Mutating a minibinder against Regulator of G protein signaling 21

Our target is Regulator of G protein signaling 21, a member of a protein family that helps switch off G protein signals.

Here is the target sequence: MPVKCCFHRSPTTETMAWSENMDTLLTNQAGLDAFRTFLKSEFSEENVEFWLACEDFKKTESAEKIASKARMIYSEFIEANAPKEINIDFSTRDLISKNIAEPTLKCFDEAQKLIYSLMAKDSFPRFLKSEIYKKLVNSKEIGNHKKWLPFL

And here is the 90-residue minibinder we start from: SEEAKLQARAEMSLKKLRLIRDRMAEAEEDDLAELYRRQAALIFEQFDRIVFQSPAFADVGARERKLEEMREVIFAIVERYRIVRRAAQQ

Folding the sequences together gives this model.
Amino acid sequence: MPVKCCFHRSPTTETMAWSENMDTLLTNQAGLDAFRTFLKSEFSEENVEFWLACEDFKKTESAEKIASKARMIYSEFIEANAPKEINIDFSTRDLISKNIAEPTLKCFDEAQKLIYSLMAKDSFPRFLKSEIYKKLVNSKEIGNHKKWLPFL
Amino acid sequence: SEEAKLQARAEMSLKKLRLIRDRMAEAEEDDLAELYRRQAALIFEQFDRIVFQSPAFADVGARERKLEEMREVIFAIVERYRIVRRAAQQ
Repeated sequence: MPVKCCFHRSPTTETMAWSENMDTLLTNQAGLDAFRTFLKSEFSEENVEFWLACEDFKKTESAEKIASKARMIYSEFIEANAPKEINIDFSTRDLISKNIAEPTLKCFDEAQKLIYSLMAKDSFPRFLKSEIYKKLVNSKEIGNHKKWLPFL
Repeated sequence: SEEAKLQARAEMSLKKLRLIRDRMAEAEEDDLAELYRRQAALIFEQFDRIVFQSPAFADVGARERKLEEMREVIFAIVERYRIVRRAAQQ
């Protein structure tokens, strides 16, 4: 993008990827923070918090820690009336409750897929149209166009 | 108190349900309407556990008021869902 064009800026390569792919957003801290803030405004931030907790859980290397971390996720997000109870059907919740006594790294995989799909189909399209997202994109474009200044 | 926490959680469920109602009102595609119907059903299950199944939610007047609010929101969601479903079947 030429410096002359930077005053009316297209999204950066990074923000273009966000508009096309929620995975890219979720792996970028600034994008994730903006999305979390948007979900909080809609009373649904537990969805992304659960997804992140599951991603961290899958990195667990110790069998002892697998059991303890799985139970923390269960009590925070899955158990009926949990403080951040996610919106999943009874059959999915029931299966997790039966497996939590001897959990594996895969015990939340189905629930994580359902929550991801929910965000991708509903929250994410609205986020891309939100003022929160527009401010994020504008901020990055302002900084990005200055990369041409050294060549002038 | 525990009851105050339950009333706050019930109010949060009602707020989520009202957002679903507003989104359903604008839904024109069958797939999106079905997504919102399912979301509403799951939020209703949470609400039911808080308001009707929890012994700590003891205030009868608050329970009746929450029920009436919930009924109004659910009715609006169901009515819109049926309109979208009928249109999709034409």

The site on the target has three parts: an acidic stretch, where Glu42, Glu45 and Glu46 surround Phe43; a loop region from Ala80 to Asp89; and a helical patch bearing Leu118, Asp122 and Arg126. The binder meets them with its first two helices. Every structure and outcome we discuss is computed, and none comes from measurement. Each mutant is built on the running best, which for now is the starting design.

We begin with binder leucine 35 to phenylalanine. Set against the running best, its predicted affinity comes out behind. Leu35, in the second helix, rests against the target's Leu118, and with phenylalanine the binder can no longer be placed with confidence. The ring may be too bulky here, so we keep leucine.

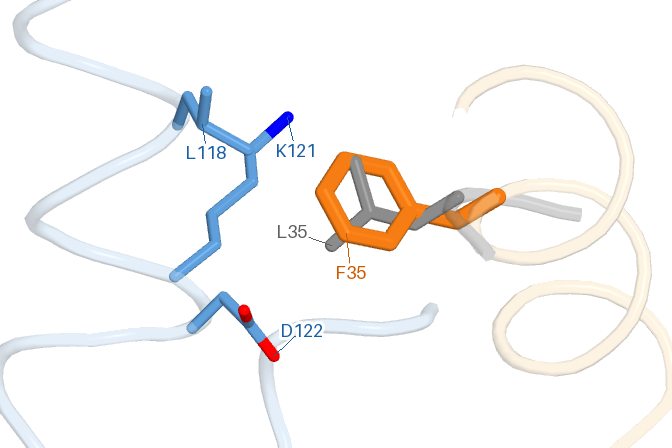
Leucine 35 to phenylalanine, with the old side chain in gray, the new one in orange, and the target's Leu118, Lys121 and Asp122 in blue. Each close-up shows one of several predicted models, with close polar atoms joined by dashes; the text follows the consensus of the predictions, so the two can differ.

Now take leucine 19 to isoleucine, in the binder's first helix. Predicted affinity goes down sharply. Leu19 lies against the target's Glu42 and Phe43, while the mutant has no reliable bound arrangement. These side chains are the same size, but isoleucine branches nearer the backbone, which suggests that shape matters here. Leucine stays.

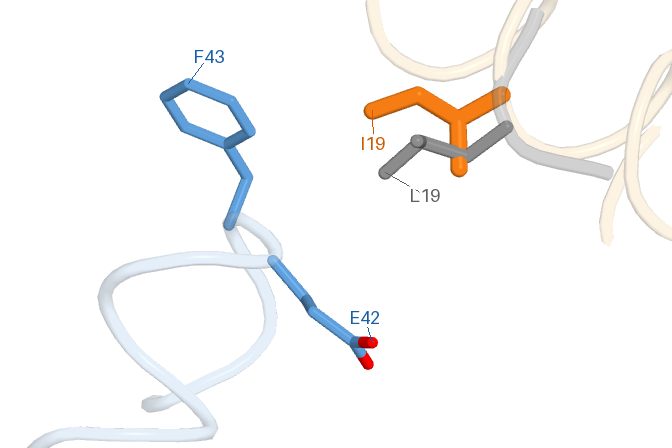
Leucine 19 to isoleucine, beside the target's Glu42 and Phe43.

Next comes glutamine 53 to glycine, in the binder's second helix. In terms of predicted binding, this is an improvement over the running best. Neither residue has a steady contact with the target. Elsewhere, binder Tyr36 gains a hydrogen bond to the target's Arg126, so the effect may be indirect. We carry Gly53 forward.

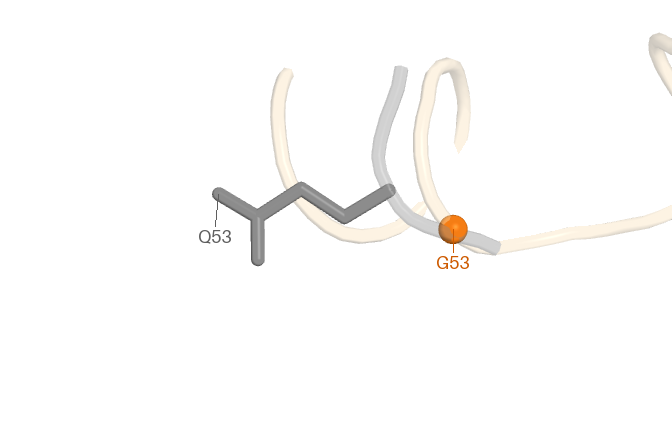
Glutamine 53 to glycine, with no target residue near enough to draw.

In the same helix, glutamine 39 to serine is classed by the prediction as strongly affinity-reducing. Gln39 leans on the target's Leu118, and with serine the complex becomes uncertain. Serine is still polar, but probably too short to reach that leucine. We keep glutamine.

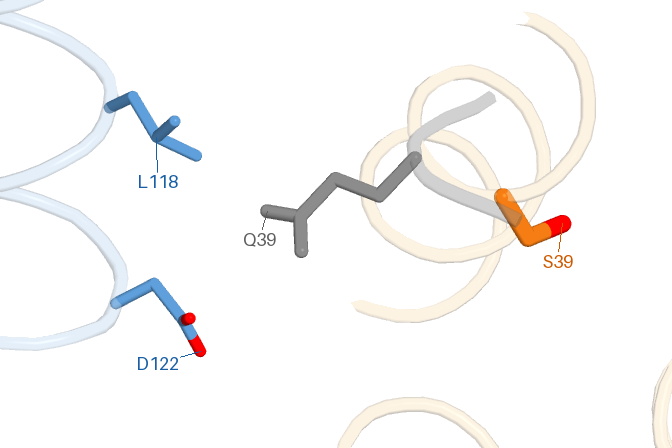
Glutamine 39 to serine, laid onto the earlier design's pose, with the target's Leu118 and Asp122.

What about binder glutamine 39 to alanine? Against the running best, it likely loses on predicted binding, and by a lot. Again the binder cannot be positioned reliably. Alanine suits a helix much better than serine does, so the likelier common cause is the loss of glutamine's reach toward the target's Leu118. Gln39 remains.

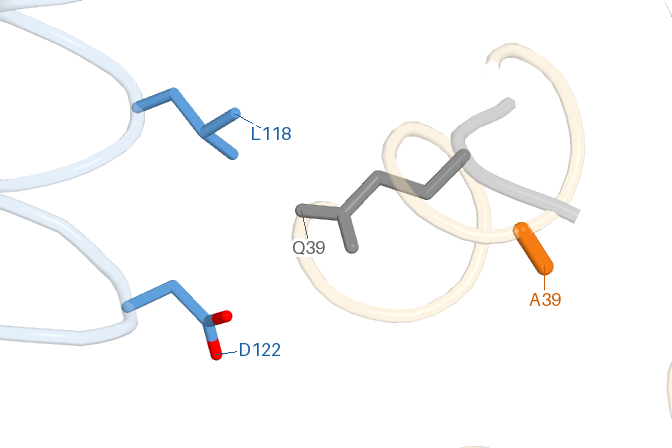
Glutamine 39 to alanine, laid onto the earlier design's pose, with the target's Leu118 and Asp122.

Back in the binder's first helix, we have glutamine 7 to isoleucine. Its computed affinity comes out ahead of the running best. A polar side chain becomes hydrophobic, but neither touches the target consistently, so the contacts do not explain the gain. Ile7 joins Gly53 in the running best.

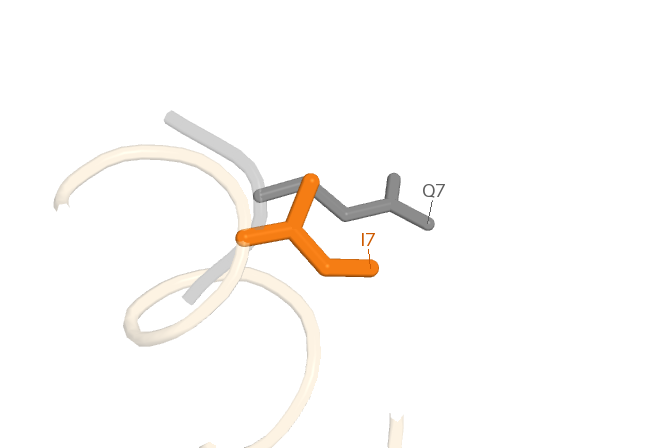
Glutamine 7 to isoleucine, with no target residue close enough to show.

For binder arginine 9 to asparagine, in the same helix, predicted affinity goes down. Arg9 reaches the target's loop, lying against Asn81 and hydrogen bonding to the backbone of Asn81 and Ala82. The shorter asparagine only grazes Asn81. Binder Lys16 also loses a hydrogen bond to the backbone of target Phe43, while binder Arg23 gains a salt bridge to target Asp122. That apparently cannot make up for the losses, and we keep arginine.

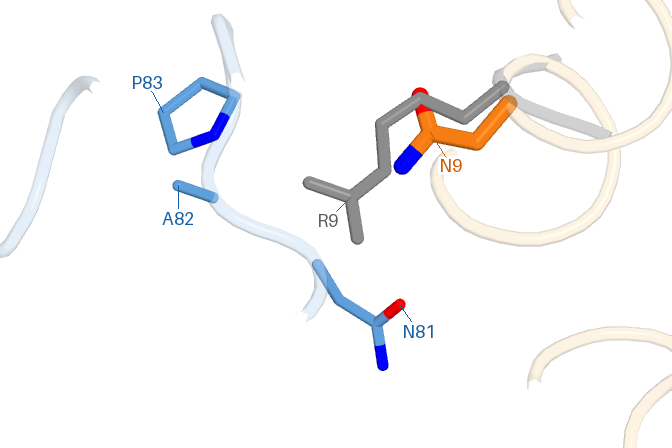
Arginine 9 to asparagine, with the target's Asn81, Ala82 and Pro83.

One helical turn along the binder is methionine 12 to lysine. In terms of modelled binding, it improves on the running best. Met12 sits against the target's Phe43. Lysine keeps that contact and adds salt bridges to the target's Glu45 and Glu46. Its chemistry seems well matched, with a hydrocarbon stem for the ring and a positive tip for the acids. Meanwhile, binder Lys16 trades its hydrogen bond to the backbone of target Phe43 for one to target Asn87. We carry Lys12 forward.

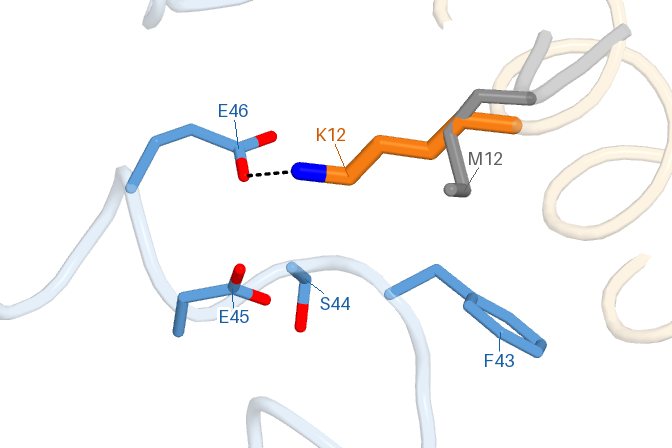
Methionine 12 to lysine, with the target's Phe43, Ser44, Glu45 and Glu46.

Isoleucine 43 to threonine, in the binder's second helix, is predicted to be affinity-neutral. Isoleucine just brushes the target's Asn87, whereas threonine hydrogen bonds to it. However, binder Lys16 loses its own bond to Asn87 and its packing against target Phe43. Other contacts shift in both directions, so the new bond looks like part of an even exchange. We stay with isoleucine.

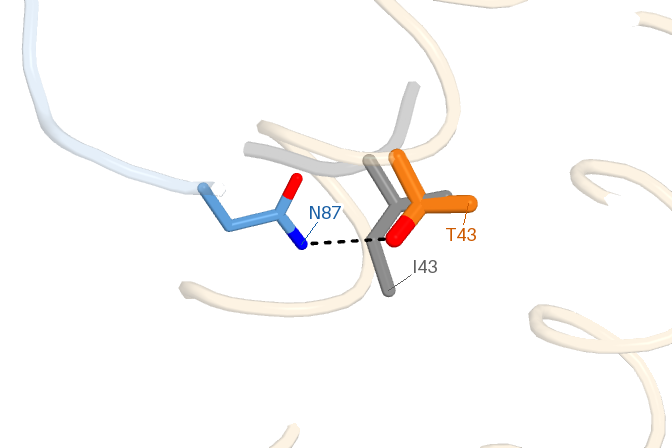
Isoleucine 43 to threonine, next to the target's Asn87.

In that same helix, tyrosine 36 to asparagine likely ties with the running best on predicted binding. Tyr36 presses against the target's Asp122 and hydrogen bonds to both Asp122 and Arg126, while asparagine hardly reaches Asp122. The contacts do not explain the tie, which cautions us against crediting the Arg126 bond for the earlier gain with Gly53. Tyrosine is retained.

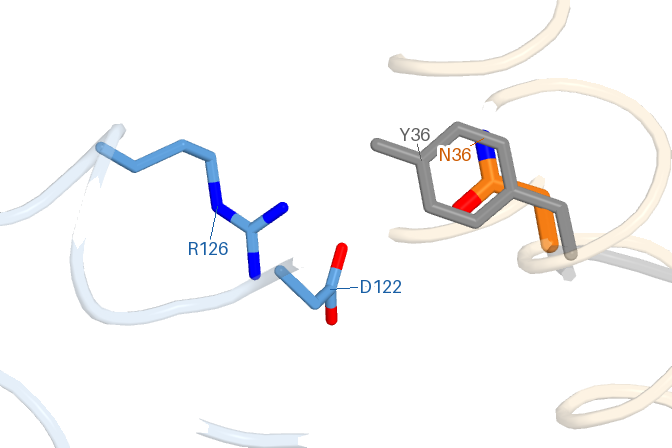
Tyrosine 36 to asparagine, with the target's Asp122 and Arg126.

We move to the binder's third helix for alanine 62 to isoleucine. Set against the running best, its predicted affinity comes out even. Neither residue holds a contact with the target, so the extra bulk presumably has nothing to engage there. We leave alanine in place.

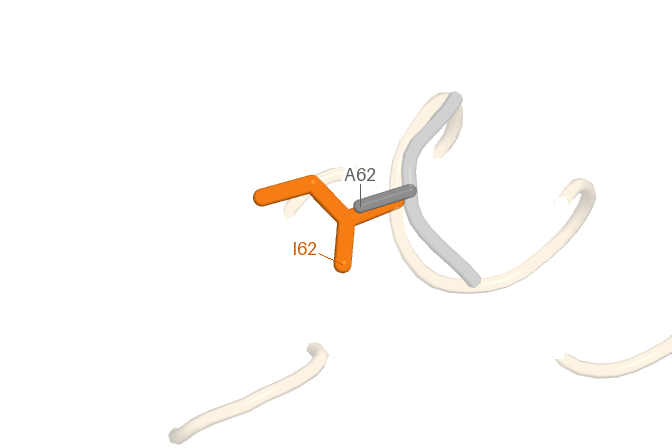
Alanine 62 to isoleucine, with no target residue within drawing distance.

For phenylalanine 57 to tyrosine, in a binder loop, predicted affinity stays about the same. With or without the hydroxyl, the ring makes no lasting contact with the target. Binder Leu6 does settle against the target's Asn81, but to no clear benefit, and the running best is unchanged.

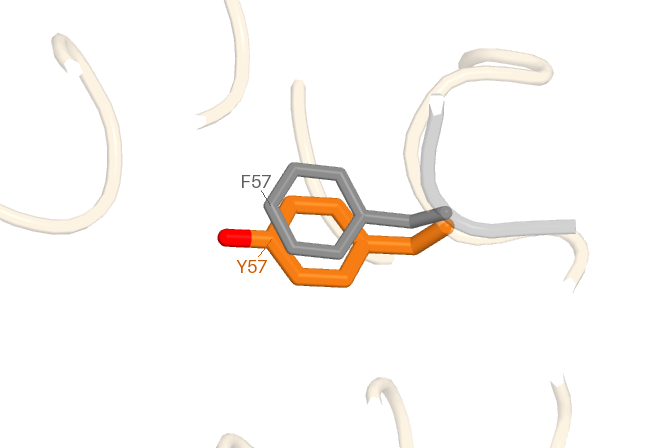
Phenylalanine 57 to tyrosine, with no target residue nearby to draw.

Now consider lysine 15 to phenylalanine, in the binder's first helix. In terms of predicted binding, this is a large step backward. Both side chains lie against the target's Phe43, so look at the neighbors. Binder Lys12 loses its salt bridges to target Glu45 and Glu46, and binder Lys16 loses its hydrogen bond to target Asn87, although binder Arg9 gains packing against target Asn81. The rigid ring may push this polar network out of alignment. We keep lysine.

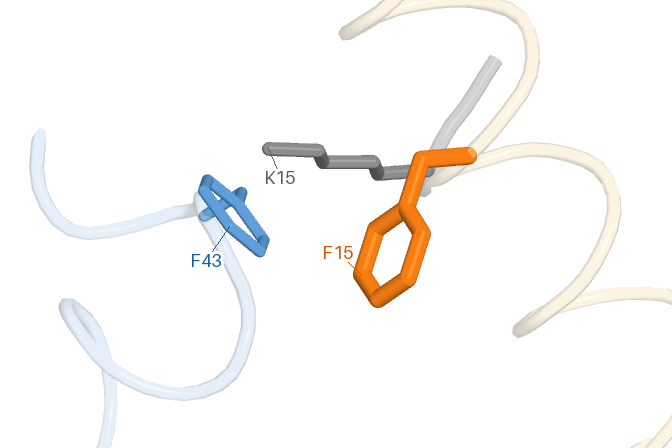
Lysine 15 to phenylalanine, against the target's Phe43.

Alanine 4 to glutamate, near the start of that helix, is classed as neutral for predicted affinity. Neither residue engages the target steadily, so the added negative charge is probably too remote to matter. Alanine stays.

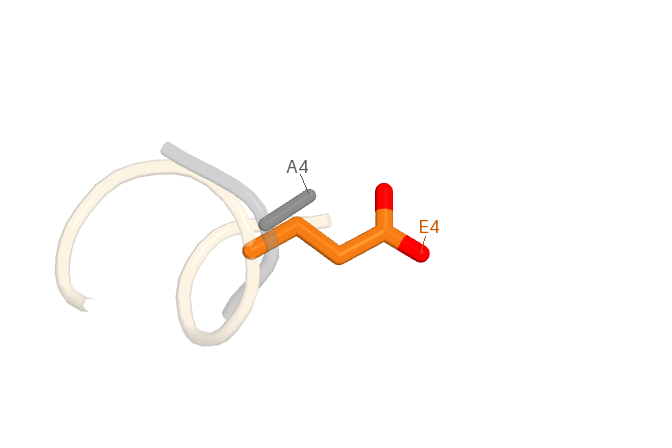
Alanine 4 to glutamate, with no target residue close enough to appear.

Further along the same binder helix, arginine 23 to tyrosine likely ties with the running best on computed binding. Arg23 forms a salt bridge with the target's Glu42, but also lies against the target's like-charged Arg126. Tyrosine touches both and hydrogen bonds to Glu42, so losing an attraction may be offset by losing a repulsion. Binder Leu35 also gains contact with target Lys121, while binder Tyr36 loses its hydrogen bond to target Asp122. We keep arginine.

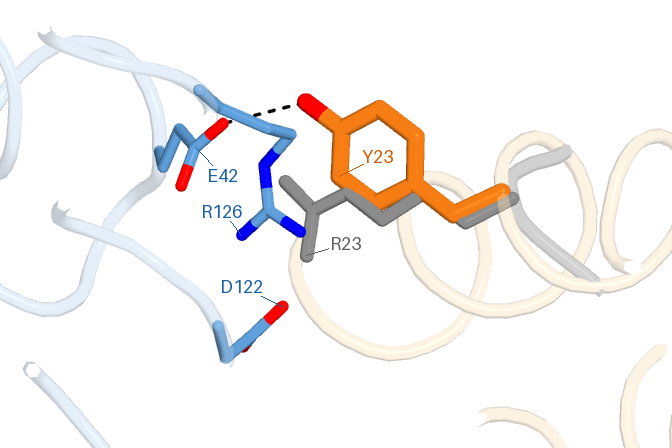
Arginine 23 to tyrosine, with the target's Glu42, Asp122 and Arg126.

The best design overall therefore carries glutamine 7 to isoleucine, methionine 12 to lysine and glutamine 53 to glycine. It is predicted to bind far better than the start, with a confidently modelled interface.

Here is its sequence: SEEAKLIARAEKSLKKLRLIRDRMAEAEEDDLAELYRRQAALIFEQFDRIVFGSPAFADVGARERKLEEMREVIFAIVERYRIVRRAAQQ

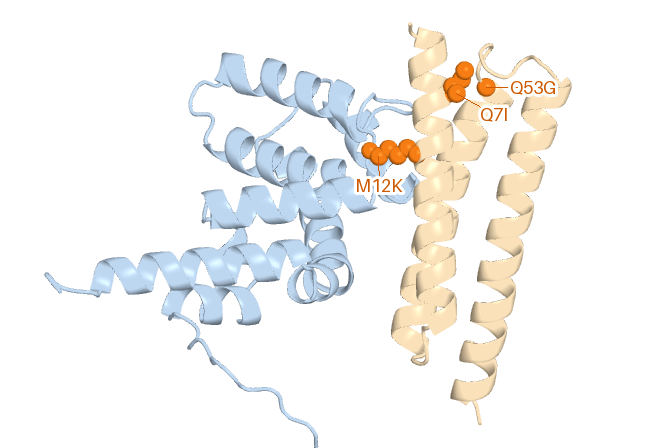
The whole final complex, with the target in pale blue, the binder in pale orange and the side chains that differ from the start as orange spheres.

So what does this target want? On the binder's first helix, the predictions favor lysines at 12, 15 and 16, which lie against the target's Phe43, with those at 12 and 16 also pairing with nearby glutamates. They favor leucine's shape at 19, and arginine's reach at 9 for the target's loop. On the second helix, they favor Leu35 and Gln39 against the target's Leu118. Binder Leu42, Gln46 and Arg49 contact the target's loop region, but their preferences are untested.

Binder positions 23, 36 and 43 tolerate the alternatives tried, and Ile7 and Gly53 help predicted binding without steady target contact. The predictions argue against phenylalanine at 15 or 35, isoleucine at 19, and shorter side chains at 9 or 39.